# An antibody Fv against an AHH domain-containing protein

The target is an AHH domain-containing protein from Cystobacterineae, or possibly one domain of it. The site is mostly helical, mixing arginines and lysines with glutamates and nonpolar patches.

Target: MDAEGPEHHIATDKWTDATHSGGPWTPKFQRIFDRAGMSLNDPANKVRVKGHQGPHPQAYHERIYERLDEATKGCSSIQQCQKVLTAELQRLAKLLSTEGSSLNKLVTRSP

Starting Fv: VH: QVQLVQSGAEVKKPGSSVKVSCKASGYTFSYLYIHWVRQAPGQGLEWIGYIDADVDVIEYNQKFKDKATITADESTNTAYMELSSLRSEDTAVYYCARFLDEHTYWGQGTLVTVSS VL: DIQMTQSPSTLSASVGDRVTITCSASSSIQFLHWYQQKPGKAPKLLIYTTDSLKSGVPARFSGSGSGTEFTLTISSLQPDDFATYYCHQDLLSPWTFGQGTKVEVK

Structure prediction before any mutation:
Amino acid sequence: MDAEGPEHHIATDKWTDATHSGGPWTPKFQRIFDRAGMSLNDPANKVRVKGHQGPHPQAYHERIYERLDEATKGCSSIQQCQKVLTAELQRLAKLLSTEGSSLNKLVTRSP
Amino acid sequence: QVQLVQSGAEVKKPGSSVKVSCKASGYTFSYLYIHWVRQAPGQGLEWIGYIDADVDVIEYNQKFKDKATITADESTNTAYMELSSLRSEDTAVYYCARFLDEHTYWGQGTLVTVSS
Amino acid sequence: DIQMTQSPSTLSASVGDRVTITCSASSSIQFLHWYQQKPGKAPKLLIYTTDSLKSGVPARFSGSGSGTEFTLTISSLQPDDFATYYCHQDLLSPWTFGQGTKVEVK
């Protein structure tokens, strides 16, 4: 498959947007990933999106956090949490790559 | 307690349409994400499509693209599926469901009977 | 499309039997889910992500597999377990179910 642009994190590992994005997001994502024994640099947390433009707005990070939190809430072992987190990250990657989705629009700055 | 509550059974004539509702209740839902699945009498389960209203995504099984129309109203936390140009082979139980691993929930099903 | 084929289609068993149902995918999938359905009722999730038991499901149910081959096992069949079982993949659209396996009284 042809790669389109550089890889980007689904759940951010950068807090540089904290002053304009509603707070530091990486510690919130790190808590979720720690329960799964996964690094924020895990390949499952990366996606390539045509026309990607950063930095991402607060609405983007809020939606990513809500989905990851809801999907992983109540998982009971590292192995179970890892499977559930991986599955949700795959769904988010698909949504981010879907032109016209509100999530895609947030990362491509589409009007 | 999370529930998906569907509208009641319908008896319809061939050529007409029907709209089935699926109301999500329980304040643990942070976004409206609903799939539709059909089960014809004595048959298995067939995925029709889904709506993710929070991100404006609707996806259909190609088999049902010209039969089903899925919509949602976020203000009432309700998803809808409309079936058009009904025929006798559209007789089935139609389920709404939220597929989210441990947090998977099904509606009770809506029987649609198409009878001339 | 990823096709899901269950085996057997019907299984006659007695209380206490070990029951195994298989599900084959036409191409490799990462996670598979299992549902139980009784007549007149909506399906009920038993196992998600191949081998994770949903809360409240008895420990006699287990799942395993990877790639294209998956199994549901009931270690000692109970009267409540006579039902139809479906496997389900949600990796690629269209999301597909197996055709079902009916477990009935011998």

Numbering is sequential along each chain. The structures and binding effects, however plausible, are predictions rather than measurements.

## Heavy-chain CDR-H2 and the neighboring loops

The first trial makes heavy-chain D54E and V55E and is predicted to boost binding. E54 keeps the salt bridges to target R63 and R67. E55 retains valine's contacts with target L95 and S102, adding a bridge to R63 and hydrogen bonds to the S102 and L103 backbone. Longer acids plausibly suit this basic patch. The design becomes the reference, the running best on which trials build.

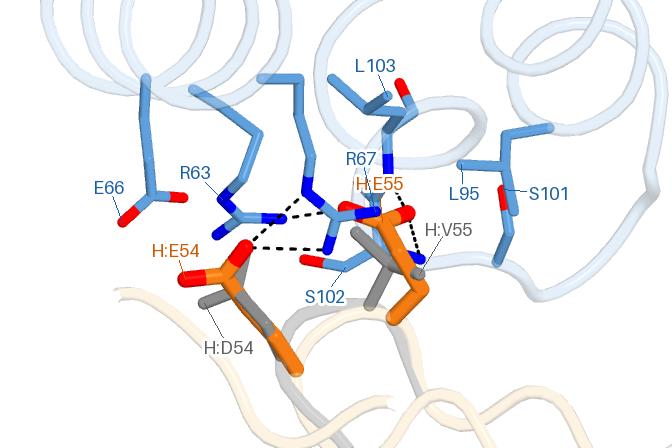
Heavy-chain D54E and V55E, old side chains gray and new orange, with target R63, R67, L95 and S102 in blue. Dashes in these pictures mark polar contacts in a single prediction; the text follows the consensus of the predictions, so the two can differ.

Heavy-chain Y31E with light-chain T49W is expected to reduce affinity sharply. Glutamate gives up tyrosine's packing against target E66 and R67, and heavy-chain D52 loses its bridge to R67. Tryptophan extends threonine's contact with target K83 to V84 and A87. An acid near target E66 and E70 may be repelled, though either mutation could be responsible.

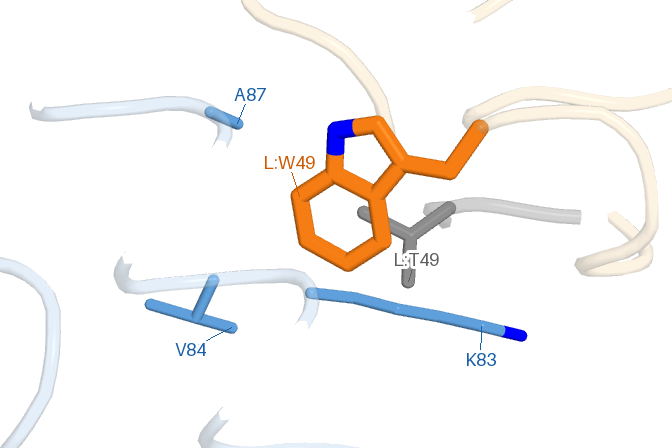
Light-chain T49W beside target K83, V84 and A87.

For heavy-chain R98F and L100Y, the predicted effect is strongly negative. R98 pairs with target E70 in the reference, and L100 rests against E70 and A71. Two rings might crowd this spot, but the mutant cannot be reliably placed on the target.

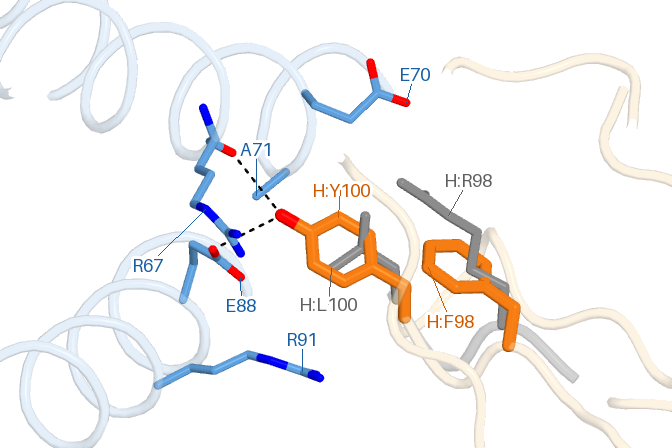
Heavy-chain R98F and L100Y near target E70, A71 and R91.

Heavy-chain Y33D and D52H are predicted to diminish binding greatly. Y33 only grazes target R91, whereas D52 forms a salt bridge with R67. Removing that acid is a plausible cause, although the mutant's binding geometry is again uncertain.

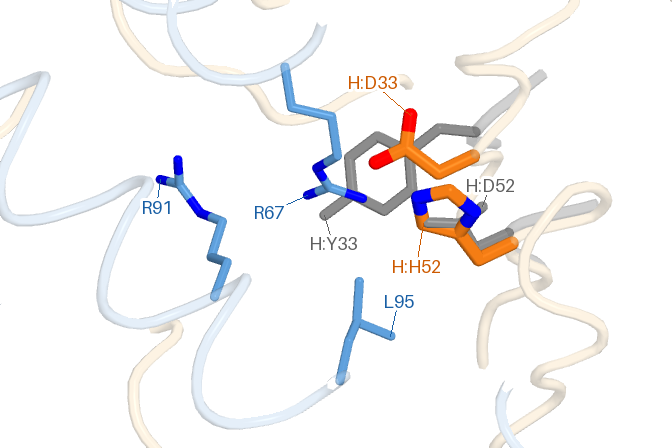
Heavy-chain Y33D and D52H with target R67, R91 and L95.

## Around target R67 and the G74 loop

Combining heavy-chain Y31R and E102L with light-chain Q30L is expected to enhance affinity. R31 still lies against target R67, despite their like charges, and gains a bridge to E70. Where heavy-chain E102 has no stable partner, leucine covers target G74, C75 and V84, a good nonpolar match. Light-chain L30 forfeits a hydrogen bond to target Q90. The contributions cannot be separated, and all three mutations enter the reference.

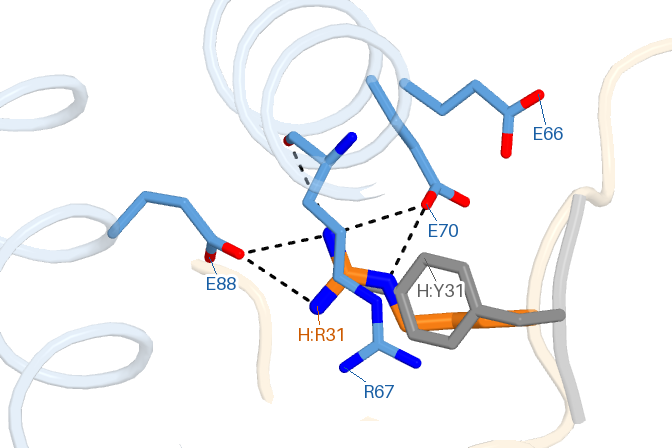
Heavy-chain Y31R among target E66, R67 and E70.

With heavy-chain T28M and E55Q plus light-chain T49Q, predicted binding is reduced. Q55 keeps the backbone hydrogen bonds but loses the bridge to target R63. M28 reaches target K73, and Q49 adds a hydrogen bond to the K83 backbone, while light-chain F31 loses contact with K83 and T86. The losses apparently outweigh the gains.

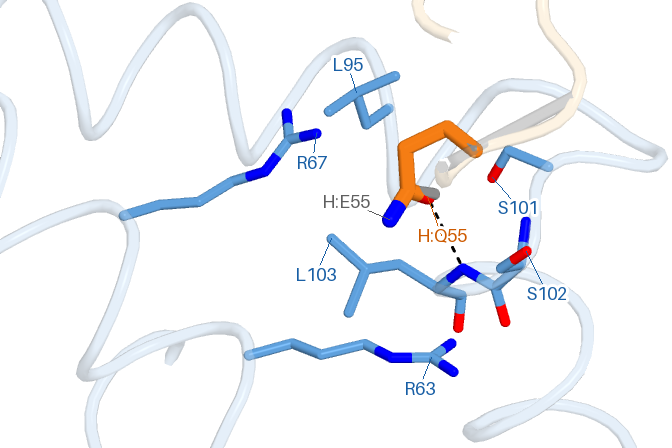
Heavy-chain E55Q with target R63, R67, S102 and L103.

Heavy-chain Y33Q, E55Y and L102I are expected to give a much weaker binder. Tyrosine lies against target R63 and R67, but positions 54 and 55 both lose their bridges to R63, and the hydrogen bond to target L103 disappears. Position 33 remains peripheral, and isoleucine misses target G74. Aromatic packing seems a poor substitute for this polar network.

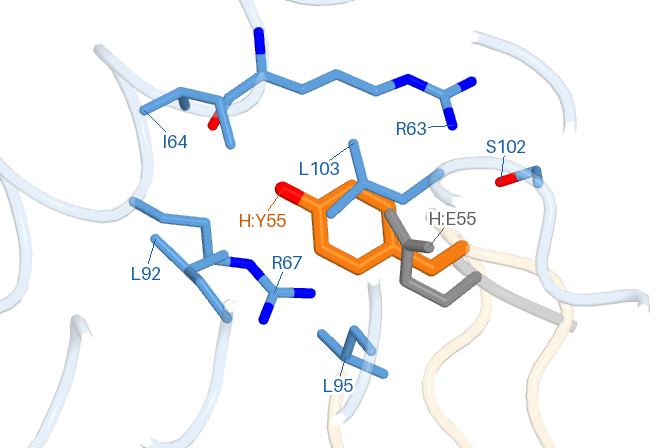
Heavy-chain E55Y amid target R63, R67, L95 and L103.

## The light chain along the K83 helix

Light-chain S52D and W95S are predicted to boost binding. Aspartate preserves serine's contact with target Q80 and joins light-chain D51 in pairing with target K83. Position 95 has no persistent target contact either way, though heavy-chain L100 now reaches target R91. The added charge pair is the simplest explanation, but W95S could act indirectly. Both mutations join the reference.

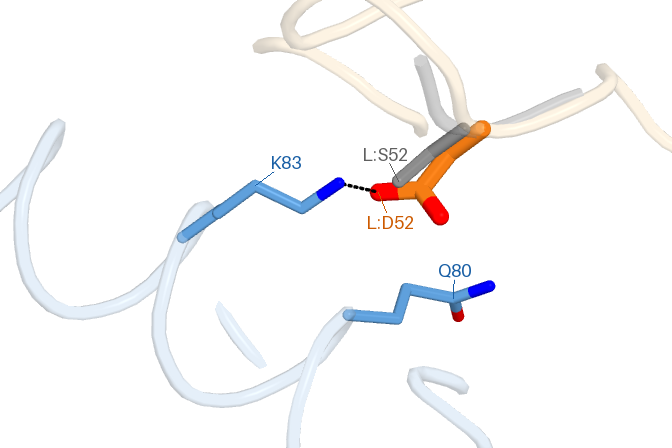
Light-chain S52D beside target Q80 and K83.

Heavy-chain R31N with light-chain F31Q leaves predicted binding essentially unchanged, so the reference stands. Asparagine loses the bridge to target E70 but also removes a positive charge beside R67, effects that may cancel. Glutamine only skims the helix where phenylalanine covers target K83, T86 and A87.

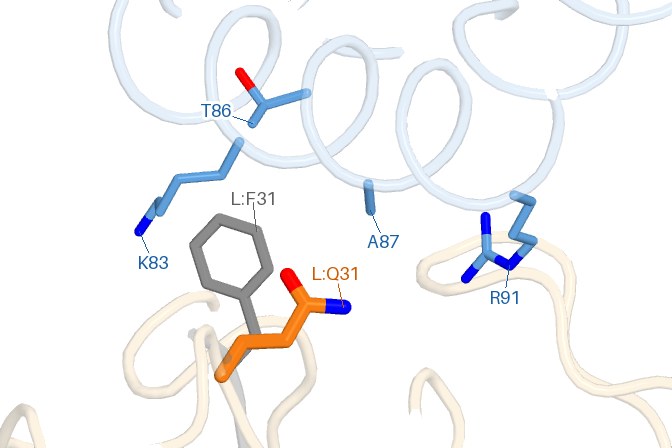
Light-chain F31Q near target K83, T86, A87 and R91.

Heavy-chain R98A with light-chain Y48F and D51E is expected to reduce affinity. Alanine drops the bridge to target E70. Phenylalanine, lacking the hydroxyl, loses the hydrogen bond to target Q80, along with packing against V84, while E51 still pairs with K83. Either set of lost contacts could contribute.

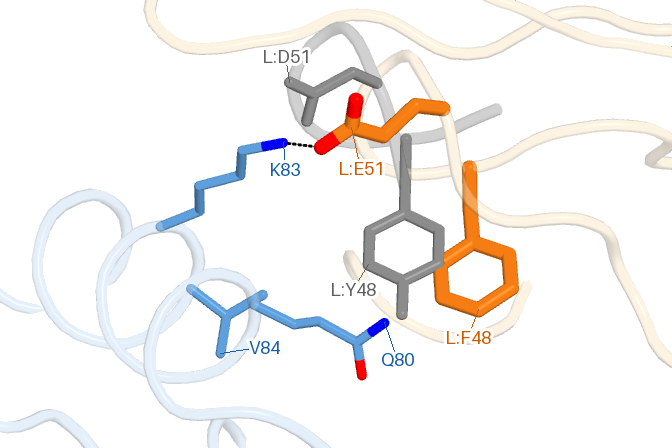
Light-chain Y48F and D51E with target Q80, K83 and V84.

## From target K94 to the S102 loop

Predicted binding is about the same after heavy-chain Y33S and E59Q, and neither is kept. Serine loses a glancing contact with target R91, and glutamine loses the salt bridge to K94, suggesting that both are dispensable.

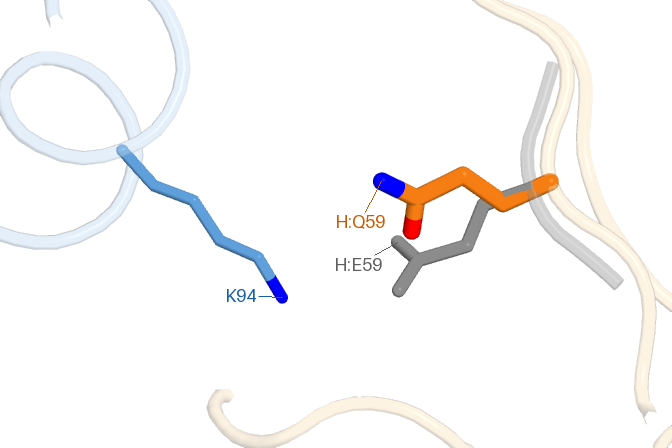
Heavy-chain E59Q and target K94.

Heavy-chain Y33Q with the reversion E55V has little predicted effect, leaving the reference in place. Q33 merely brushes target R67. Valine keeps the packing against target L95 and the backbone pairing with S102, but glutamate's bridges and extra hydrogen bonds go, as does the bridge from heavy-chain E54 to R63. The contacts do not explain why this costs so little.

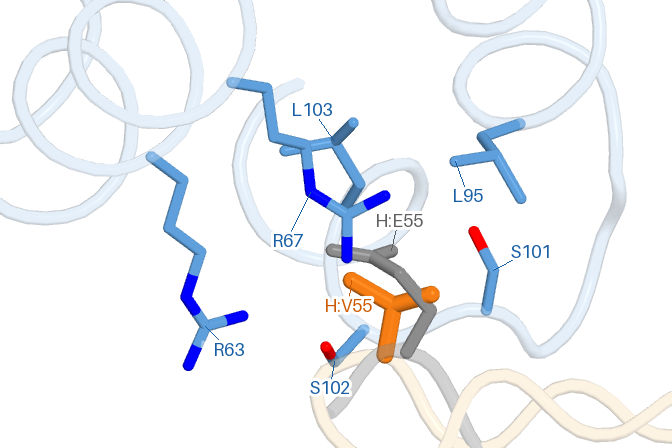
Heavy-chain E55V with target R63, R67, L95 and S102.

## Across the K83 and R67 helices

Light-chain F31R and D52T are predicted to diminish binding. Arginine trades packing against target K83 and T86 for a hydrogen bond to Q90, and threonine loses the K83 bridge. Adding a base while removing an acid probably suits this basic helix poorly.

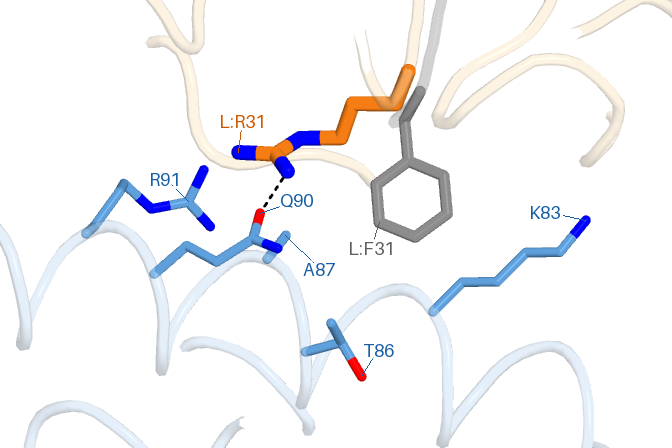
Light-chain F31R near target K83, A87, Q90 and R91.

For heavy-chain E54D and F99L, the predicted effect is roughly neutral, and neither is adopted. Aspartate still bridges target R63 and R67, so either acid appears adequate. Position 99 stays at the fringe of target R91, which loses its bridge to light-chain D90.

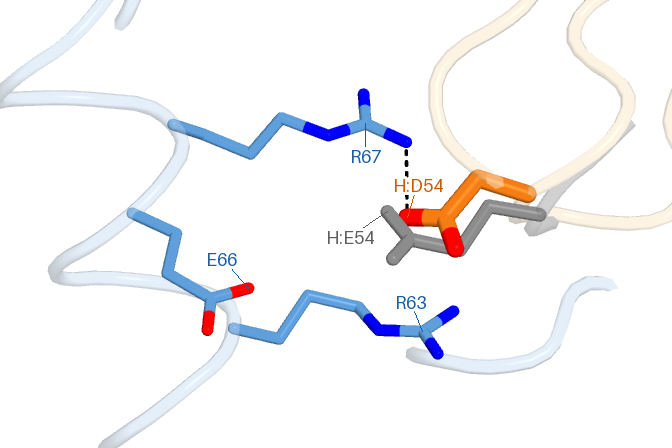
Heavy-chain E54D among target R63, E66 and R67.

Heavy-chain E55Y with light-chain T49Q is expected to be a far weaker binder. Tyrosine gives up the bridges to target R63 and R67 and the hydrogen bond to L103, while glutamine adds hydrogen bonds with K83. Tyrosine's presence in two large predicted losses suggests that its bulk fits badly here.

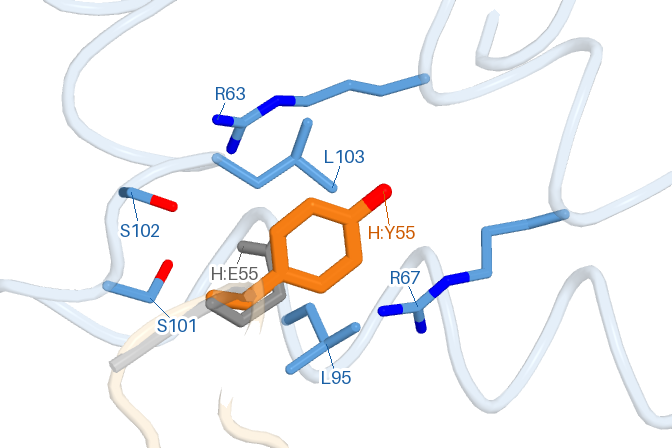
Heavy-chain E55Y beside target R63, R67, S102 and L103.

With heavy-chain R98V, F99L and L102I, predicted binding hardly changes, and the reference stays. Valine loses the bridge to target E70, L99 remains marginal, and isoleucine keeps target C75 and V84 but not G74. Heavy-chain F29 and S30 gain contacts with target E70 and E66, respectively, perhaps compensating. The R98 bridge thus seems replaceable.

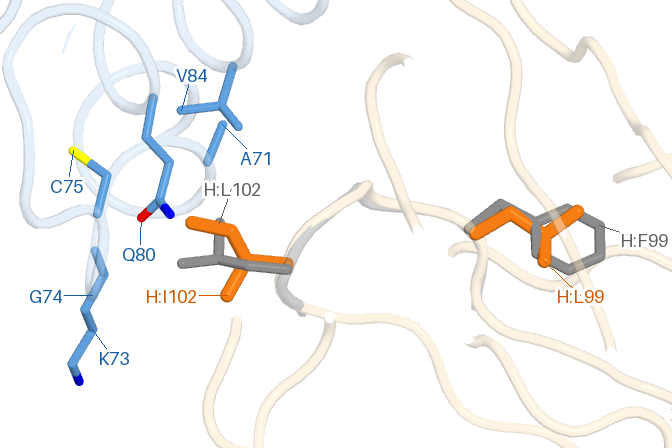
Heavy-chain L102I and F99L with target G74, C75 and V84.

Heavy-chain E55I with light-chain F31Y is expected to reduce affinity severely. Isoleucine touches target R67 and L95 but loses the salt bridges and even the S102 backbone pairing that valine preserves. Heavy-chain E54 and E59 lose bridges to target R63 and K94, and the tyrosine misses target T86. A displaced CDR-H2 could explain this, though F31Y may contribute.

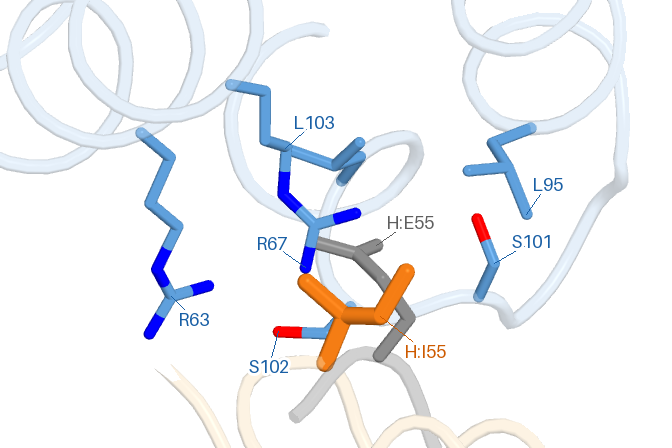
Heavy-chain E55I with target R63, R67, L95 and S102.

## The whole interface

The best design carries heavy-chain Y31R, D54E, V55E and E102L with light-chain Q30L, S52D and W95S. It is expected to be a much stronger binder than the starting Fv, and its interface is confidently modelled.

Final Fv: VH: QVQLVQSGAEVKKPGSSVKVSCKASGYTFSRLYIHWVRQAPGQGLEWIGYIDAEEDVIEYNQKFKDKATITADESTNTAYMELSSLRSEDTAVYYCARFLDLHTYWGQGTLVTVSS VL: DIQMTQSPSTLSASVGDRVTITCSASSSILFLHWYQQKPGKAPKLLIYTTDDLKSGVPARFSGSGSGTEFTLTISSLQPDDFATYYCHQDLLSPSTFGQGTKVEVK

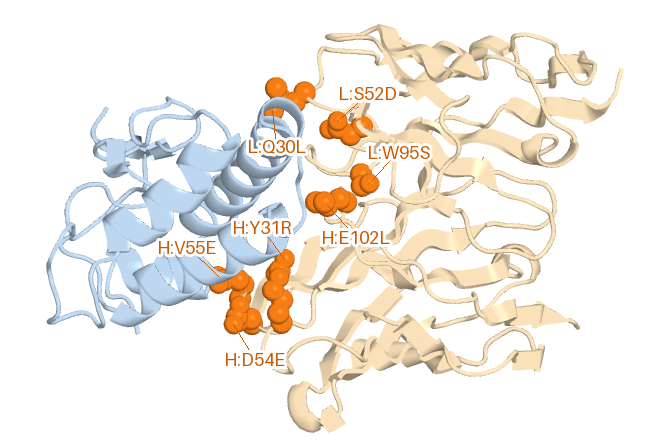
The final complex, with the target pale blue, the binder pale orange and side chains that differ from the start as orange spheres.

Because the mutations come in groups, preferences at single positions are inferences. The predictions favor acids facing the target's basic residues: heavy-chain D52 and either acid at 54 for the R63/R67 patch, and light-chain D51 and D52 for K83. Between these, they favor leucine or isoleucine at heavy-chain 102 against target C75 and V84, and retaining heavy-chain L100 and light-chain Y48. Heavy-chain 55 should pair with the target's S102 backbone; glutamate makes the richest contacts there, though valine is tolerated.

Heavy-chain salt bridges to target E70 and K94 appear individually negotiable. The predictions argue against tyrosine or isoleucine at heavy-chain 55 and paired aromatics at 98 and 100. More tentatively, they disfavor an acid at heavy-chain 31, larger residues at light-chain 49, and added positive charge facing the target's K83 helix.